# Design review: a minibinder against a stress-response A/B barrel protein

The starting design was a 63-residue minibinder that laid two helices and a strand against its target, a stress-response A/B barrel domain-containing protein from Peptostreptococcus.

Starting design: SEETDEEAREILEELVELLEEILEKYDRNDDEDVLEKAQKHFIKKAKKFAKKSDLVKFREEDA

Target: MKHIVLFKFEDRDCLDKVDRLLEETYEKLENTHKVIEGYKFSINCLEDKENNMDIILFVDLASSEALPAYINHPDHQEVLAKLKSLGLKDKSVIDIH

The two are predicted to dock like this:
């Protein structure tokens, strides 16, 4: 199952901190907690337009049954709260089962 | 139908692979329009297939 997340922030000044936060969190989710099979993300260097997202995050899950353990994990919930405090404006989620 | 759902999944997985390749090479890409078009195309297809397929879900959240 592919779990894909698109993030848009109110201000792009936070993206260096978001980069480090996502890397630290998702490395542990994969290798320490083992609730995901893998991850990858990239910061978009595209012009800042309303419809352009700032970050795309790819999360590989073993199956749709693995989604609750990832979604409800305390470290996942904590990183989302931190992103919101940094000015997260929009989030889109695409699940390909 | 099951066949239509599988085709939608395959199309989106191919678009994911394309996006990953473009994002890895964006510093060396002279055409920023290619990345923007690929992202918009992927999102458009994901929204379309989510309306008609049980294998694709699309959710938007305001923070």
């Amino acid at each position: 199952m592919k779990h894909i997340v698109l993030f848009k922030f109110e201000d792009r000044d936070c993206l260096d901190k978001v980069d480090r936060l996502l890397e630290e969190t998702y490395e542990k989710l994969e290798n320490t907690h083992k609730v995901i099979e893998g991850y990858k993300f990239s910061i978009n260097c595209l012009e800042d337009k309303e419809n352009n997202m700032d970050i795309i995050l790819f999360v590989d899950l073993a199956s749709s049954e693995a989604l609750p353990a990832y979604i409800n994990h305390p470290d996942h919930q904590e990183v989302l709260a931190k992103l919101k405090s940094l000015g997260l404006k929009d989030k889109s989620v695409i699940d390909i089962h | 139908s099951e066949e239509t759902d599988e085709e939608a999944r395959e199309i989106l997985e191919e678009l994911v692979e394309l996006l990953e390749e473009i994002l890895e090479k964006y510093d060396r890409n002279d055409d920023e329009d290619v990345l923007e078009k690929a992202q918009k195309h992927f999102i458009k297809k994901a929204k379309k297939f989510a309306k008609k397929s049980d294998l694709v879900k699309f959710r938007e959240e305001d923070a």

Helix 1 crossed the target's sheet at K2, S42, F58 and I96. Helix 2 covered target I4, L6 and I94 and reached the loop carrying L46 and K49. The binder's strand and flanking residues paired, backbone to backbone, with the target's edge from K89 to H97. All structures and effects on binding described here were computed, not measured. Each variant was built on the best design so far, called the template.

## L23F/E61I

Following L23F/E61I, predicted binding was reduced. In helix 1, F23 kept target S42 but exchanged target F58 for I56. On the strand, I61 preserved the backbone hydrogen bond to target K91 but could not form the glutamate's salt bridge. Either mutation could have been responsible, and neither was kept.

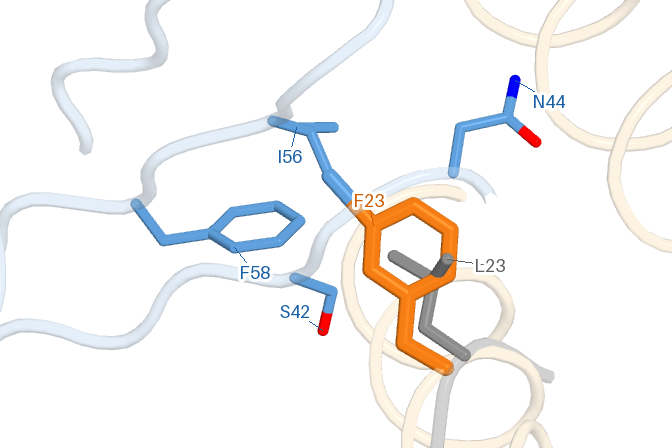
L23F, with the old side chain in gray, the new one in orange and target S42, N44, I56 and F58 in blue. These views use one predicted model apiece and draw its polar contacts as dashes; the text follows the consensus of the predictions, so the two can differ.

## E32A

Computed against the template, E32A was positive for binding. The helix 2 glutamate had rested against target L46, which alanine only grazed. Elsewhere, binder K40 gained a hydrogen bond to target N52, and binder E13 reached target I96. Removing a carboxylate near target E47 may have helped the helix settle. This variant became the template.

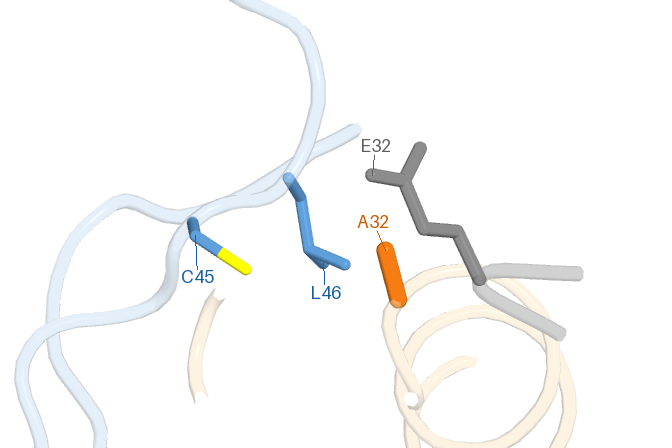
E32A beside target C45 and L46.

## L23F

For this binder, L23F alone was predicted to hinder binding severely. The ring reached target I43, N44, I55 and I56 but left target F58, while other helix 1 residues lost their contacts with target K2, F58 and I96. The added bulk probably levered the helix out of its seat.

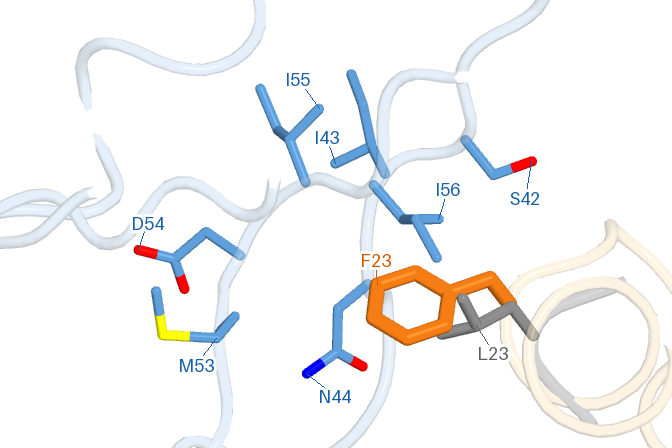
L23F near target S42, I43, N44 and I56, with the old binder laid onto the new pose.

## L55Y

The L55Y variant was predicted to bind less strongly than the template. In the loop before the binder's strand, both residues made the same backbone hydrogen bond to target H97, and the ring added no contact. Packing elsewhere showed gains as well as a loss, leaving no clear explanation.

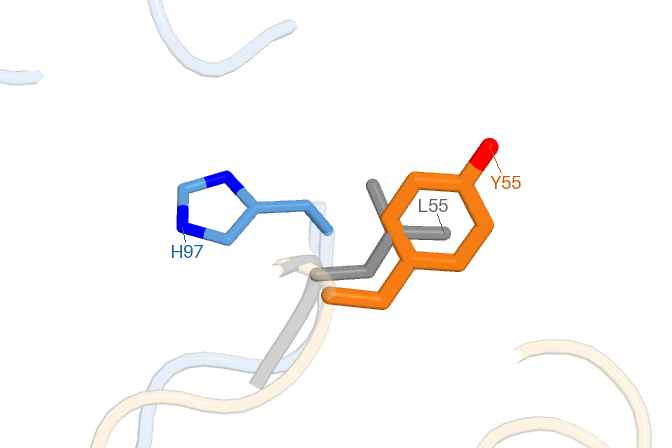
L55Y beside target H97.

## Y26M

Introduced into this binder, Y26M was a large setback for modelled binding. The helix 1 tyrosine had only brushed target C45, whereas methionine lay against target S42, I43, N44 and I56. However, the pose shifted, separating binder V16 from target F58 and binder E36 from target L46. This template apparently accommodated methionine only at the expense of other packing.

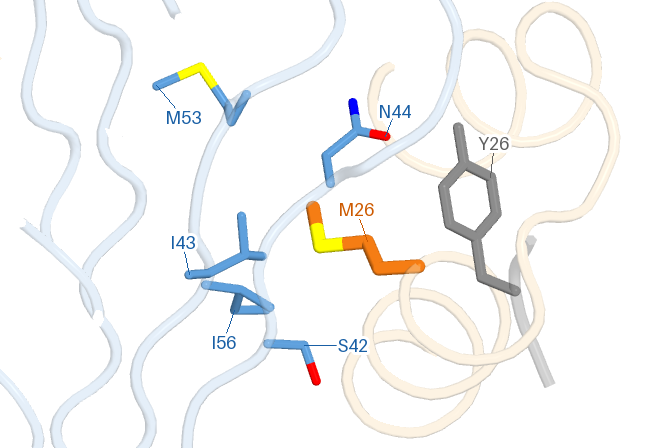
Y26M near target S42, I43, N44 and I56, with the old binder superimposed on the new pose.

## L12R/L55Q

Following L12R/L55Q, predicted binding fell sharply. In helix 1, R12 stayed against target I96 and added a hydrogen bond to the backbone of target H97, while Q55 kept its own backbone bond there. Binder V16 lost target K2 and F58. Replacing two leucines with polar residues may have loosened this end of the interface.

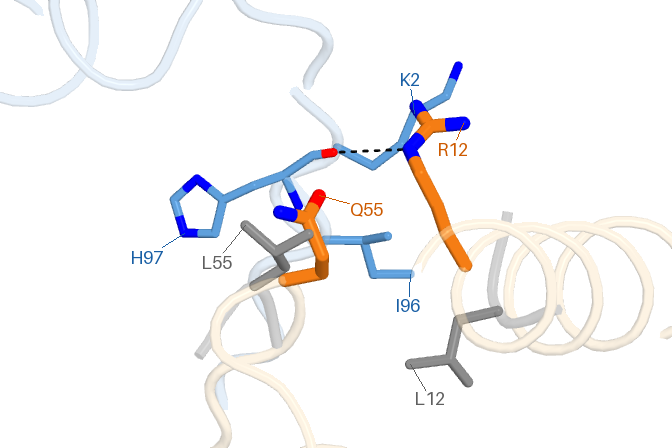
L12R and L55Q with target K2, I96 and H97.

## L35V/F58L

Compared with the template, L35V/F58L was computed to be strongly negative for binding. V35 in helix 2 remained at the fringe of target N44 and L46, and L58 on the strand still met target I94. Yet the binder moved, and both helices exchanged contacts. The larger original side chains may have supported the pose, though their effects were not separated.

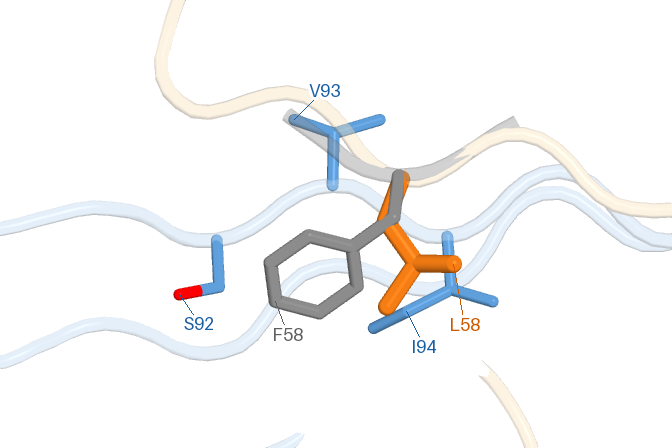
Binder F58L beside target S92, V93 and I94.

## L23Y/Y26V

For this binder, L23Y/Y26V was expected to hinder binding greatly. Y23 traded target F58 for I56, and V26 found no stable partner. Binder V16 also lost target K2, and binder E20 lost target F58. The resemblance to L23F suggested that an aromatic ring fitted poorly at position 23, although valine may have contributed.

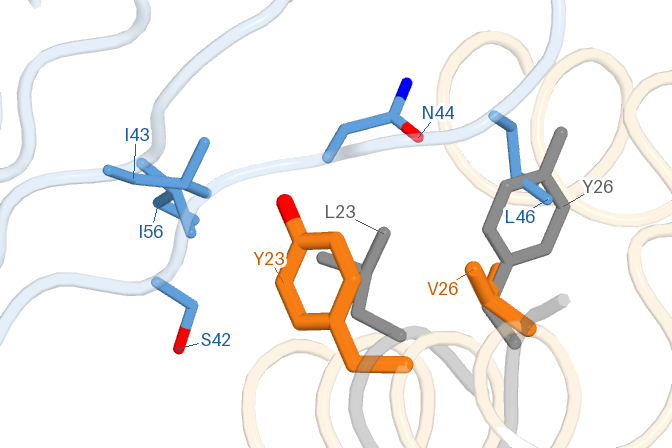
L23Y and Y26V near target S42, N44, L46 and I56, with the old binder laid onto the new pose.

## L55T/E61Q

The L55T/E61Q variant was modelled as binding less strongly than the template. Both positions retained their backbone hydrogen bonds, but neutral Q61 lost the salt bridge and packing with target K91. As with E61I, this pointed to a useful charge pair without isolating it.

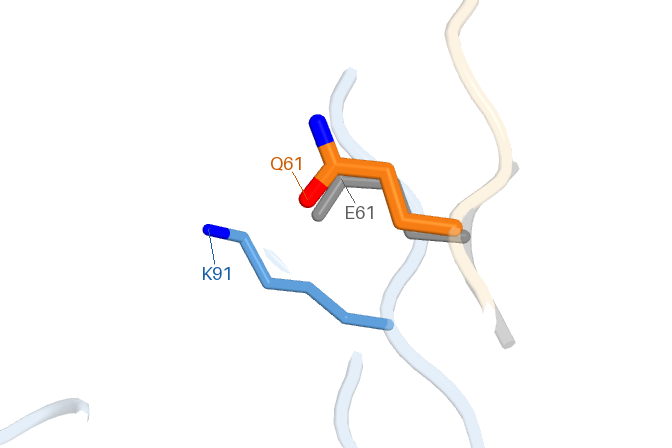
E61Q beside target K91.

## E20L/E36N

Introduced together, E20L/E36N made a neutral change to predicted binding. L20 in helix 1 kept target F58 and added target K40. N36 in helix 2 gave up a salt bridge with target K49 for hydrogen bonds to target N44 and N52. Gains and losses may have cancelled, and the template stayed as it was.

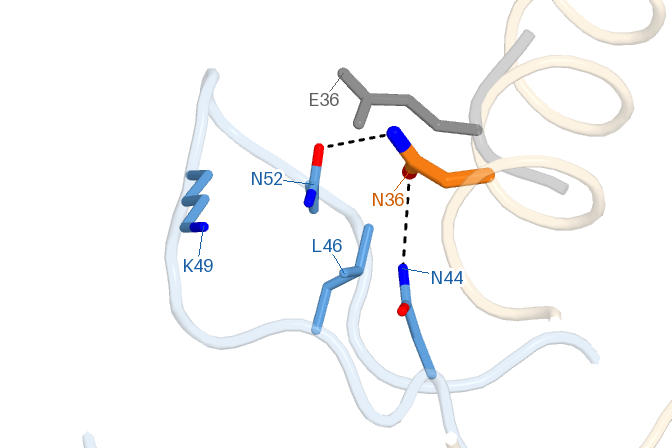
E36N among target N44, L46, K49 and N52.

## E24W/A32K

Following E24W/A32K, computed binding was weakened. W24 in helix 1 made only glancing contact with target K40, as glutamate had. K32 reached target C45, but the two contacts gained elsewhere with E32A disappeared. This was consistent with a long side chain being awkward at position 32, though tryptophan could have shared the cost.

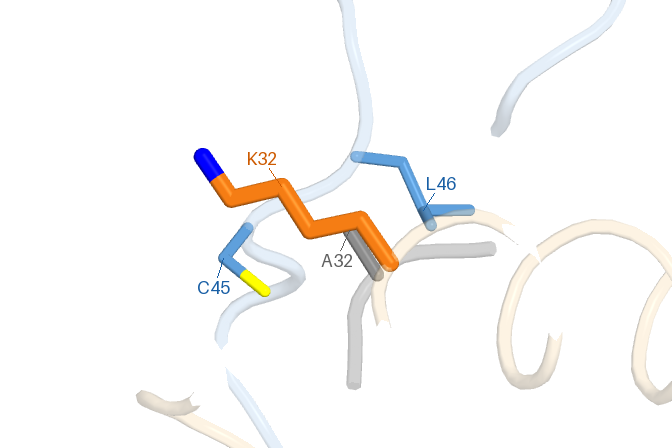
A32K beside target C45 and L46.

## L19F

Computed against the template, L19F was negative for binding. The helix 1 residue kept target F58 and added target I56, while binder K40 lost its hydrogen bond to target N52. Extra bulk against the sheet may have disturbed the seating of the neighbouring helix.

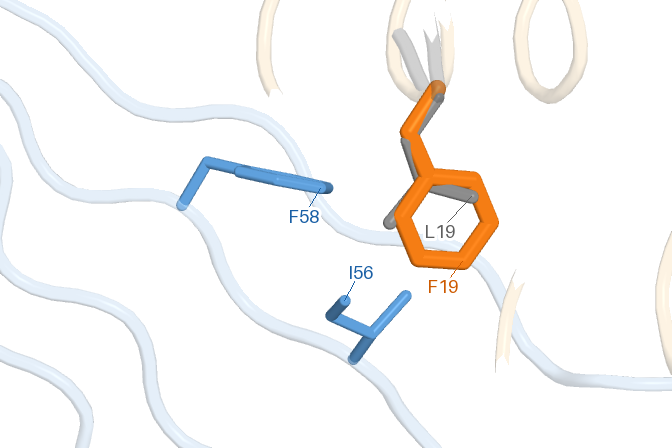
L19F against target I56 and F58.

## A63G

For this binder, A63G was predicted to be binding-neutral and was not kept. The terminal residue stopped packing against target L88 and K89 but held its backbone hydrogen bond to K89, suggesting that the methyl group mattered little.

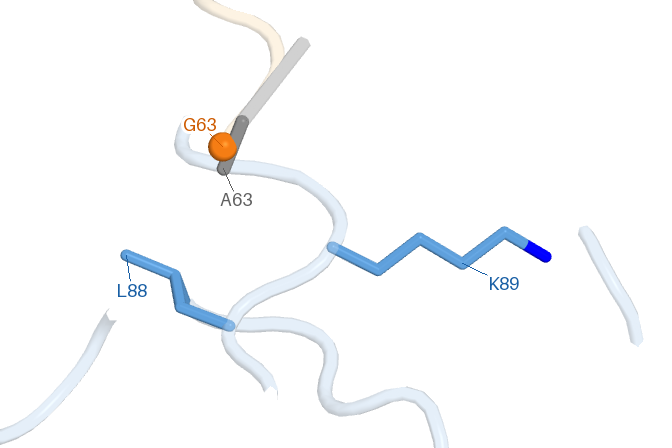
A63G beside target L88 and K89.

## K57N/D62H

The K57N/D62H variant was predicted to bind more strongly than the template. On the strand, N57 kept its backbone pairing with target D95 and added a hydrogen bond to target H97. Binder D62 had faced a like charge in target D90, whereas histidine hydrogen-bonded to it and packed against it. Both the new bonds and relief of repulsion plausibly helped. The pair joined E32A in the template.

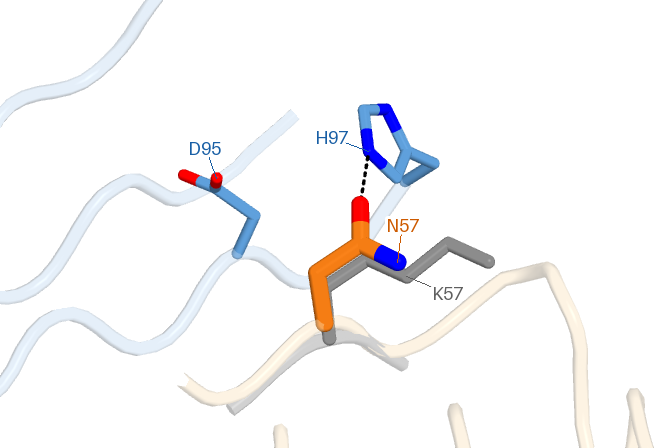
K57N with target D95 and H97.

## L19G/Y26M

Introduced into this template, L19G/Y26M was an improvement for predicted binding and was carried forward. L19 had no lasting target contact by this stage, and glycine lightly touched target I56 and F58. Where Y26 had skimmed target L46, methionine nestled against target S42, I43, N44, I55 and I56. Binder V16, I22 and L23 gained target I96, I56 and K40, respectively.

Y26M alone had been strongly unfavourable, so context mattered. Removing the side chain at position 19 may have let helix 1 settle in a way that suited methionine, but the strand mutations were also new since that attempt.

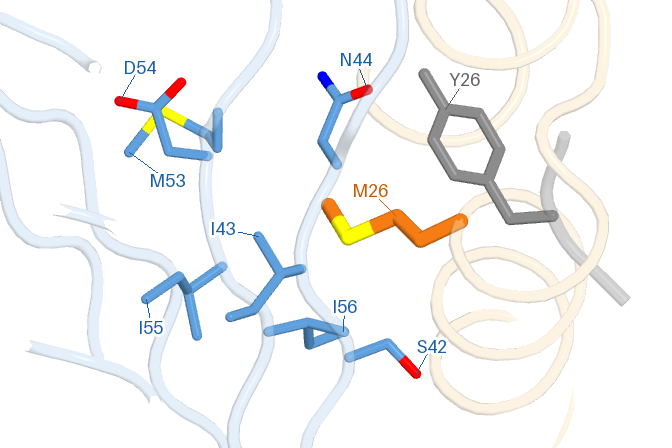
Y26M among target S42, I43, N44, I55 and I56, with the old binder overlaid on the new pose.

## D30E/A32T

Following D30E/A32T, predicted binding was essentially unaltered, and the template was retained. Loop residue 30 stayed marginal to target L46. T32 reproduced alanine's packing with target L46 and E47 and its backbone hydrogen bond to target N52, while binder L35 lost target L46. A compact threonine appeared to be tolerated.

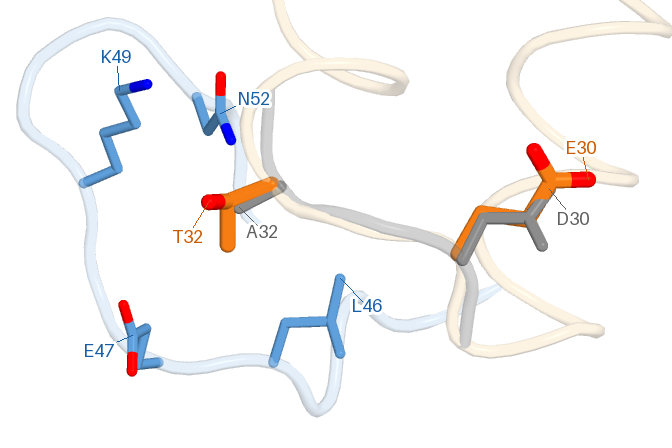
D30E and A32T with target L46, E47, K49 and N52.

## L19G/Y26M/E32A/K57N/D62H

The best design carried these five mutations. It was predicted to bind far better than the starting design, with a confidently modelled interface.

Final design: SEETDEEAREILEELVELGEEILEKMDRNDDADVLEKAQKHFIKKAKKFAKKSDLVNFREEHA

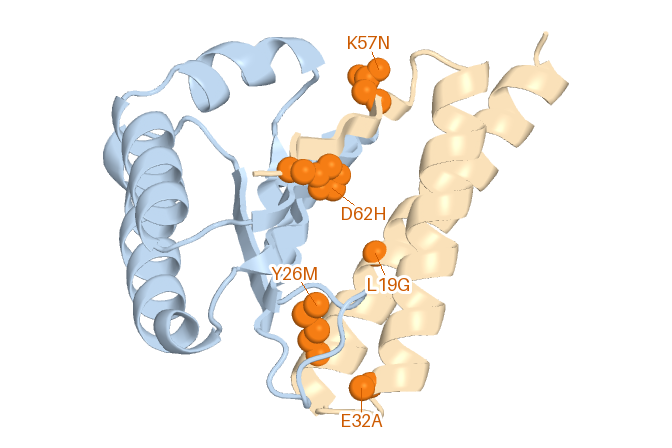
The final complex, with the target in pale blue, the binder in pale orange and side chains that differ from the start as orange spheres.

## What the target wants

The predictions favored a binder strand paired along target K89 to H97, with complementary side chains: asparagine at 57 for target H97, glutamate at 61 for target K91, and histidine rather than an acid at 62 beside target D90.

Over the sheet, they favored aliphatic residues at binder positions 12, 16, 22 and 23, with binder F42 covering target I4, L6 and I94, and binder F58 also meeting I94. Methionine at 26 was favored only alongside G19 and the revised strand. At the target's loop, a small residue suited binder position 32, while binder D33 and E36 paired with target K49 and binder Q39 hydrogen-bonded to the backbone.

The predictions argued against aromatic residues at binder positions 19, 23 and 55, against making 12 and 55 polar together, and against shrinking 35 and 58 together. Extra local contacts often failed to help when packing was lost elsewhere along the helices.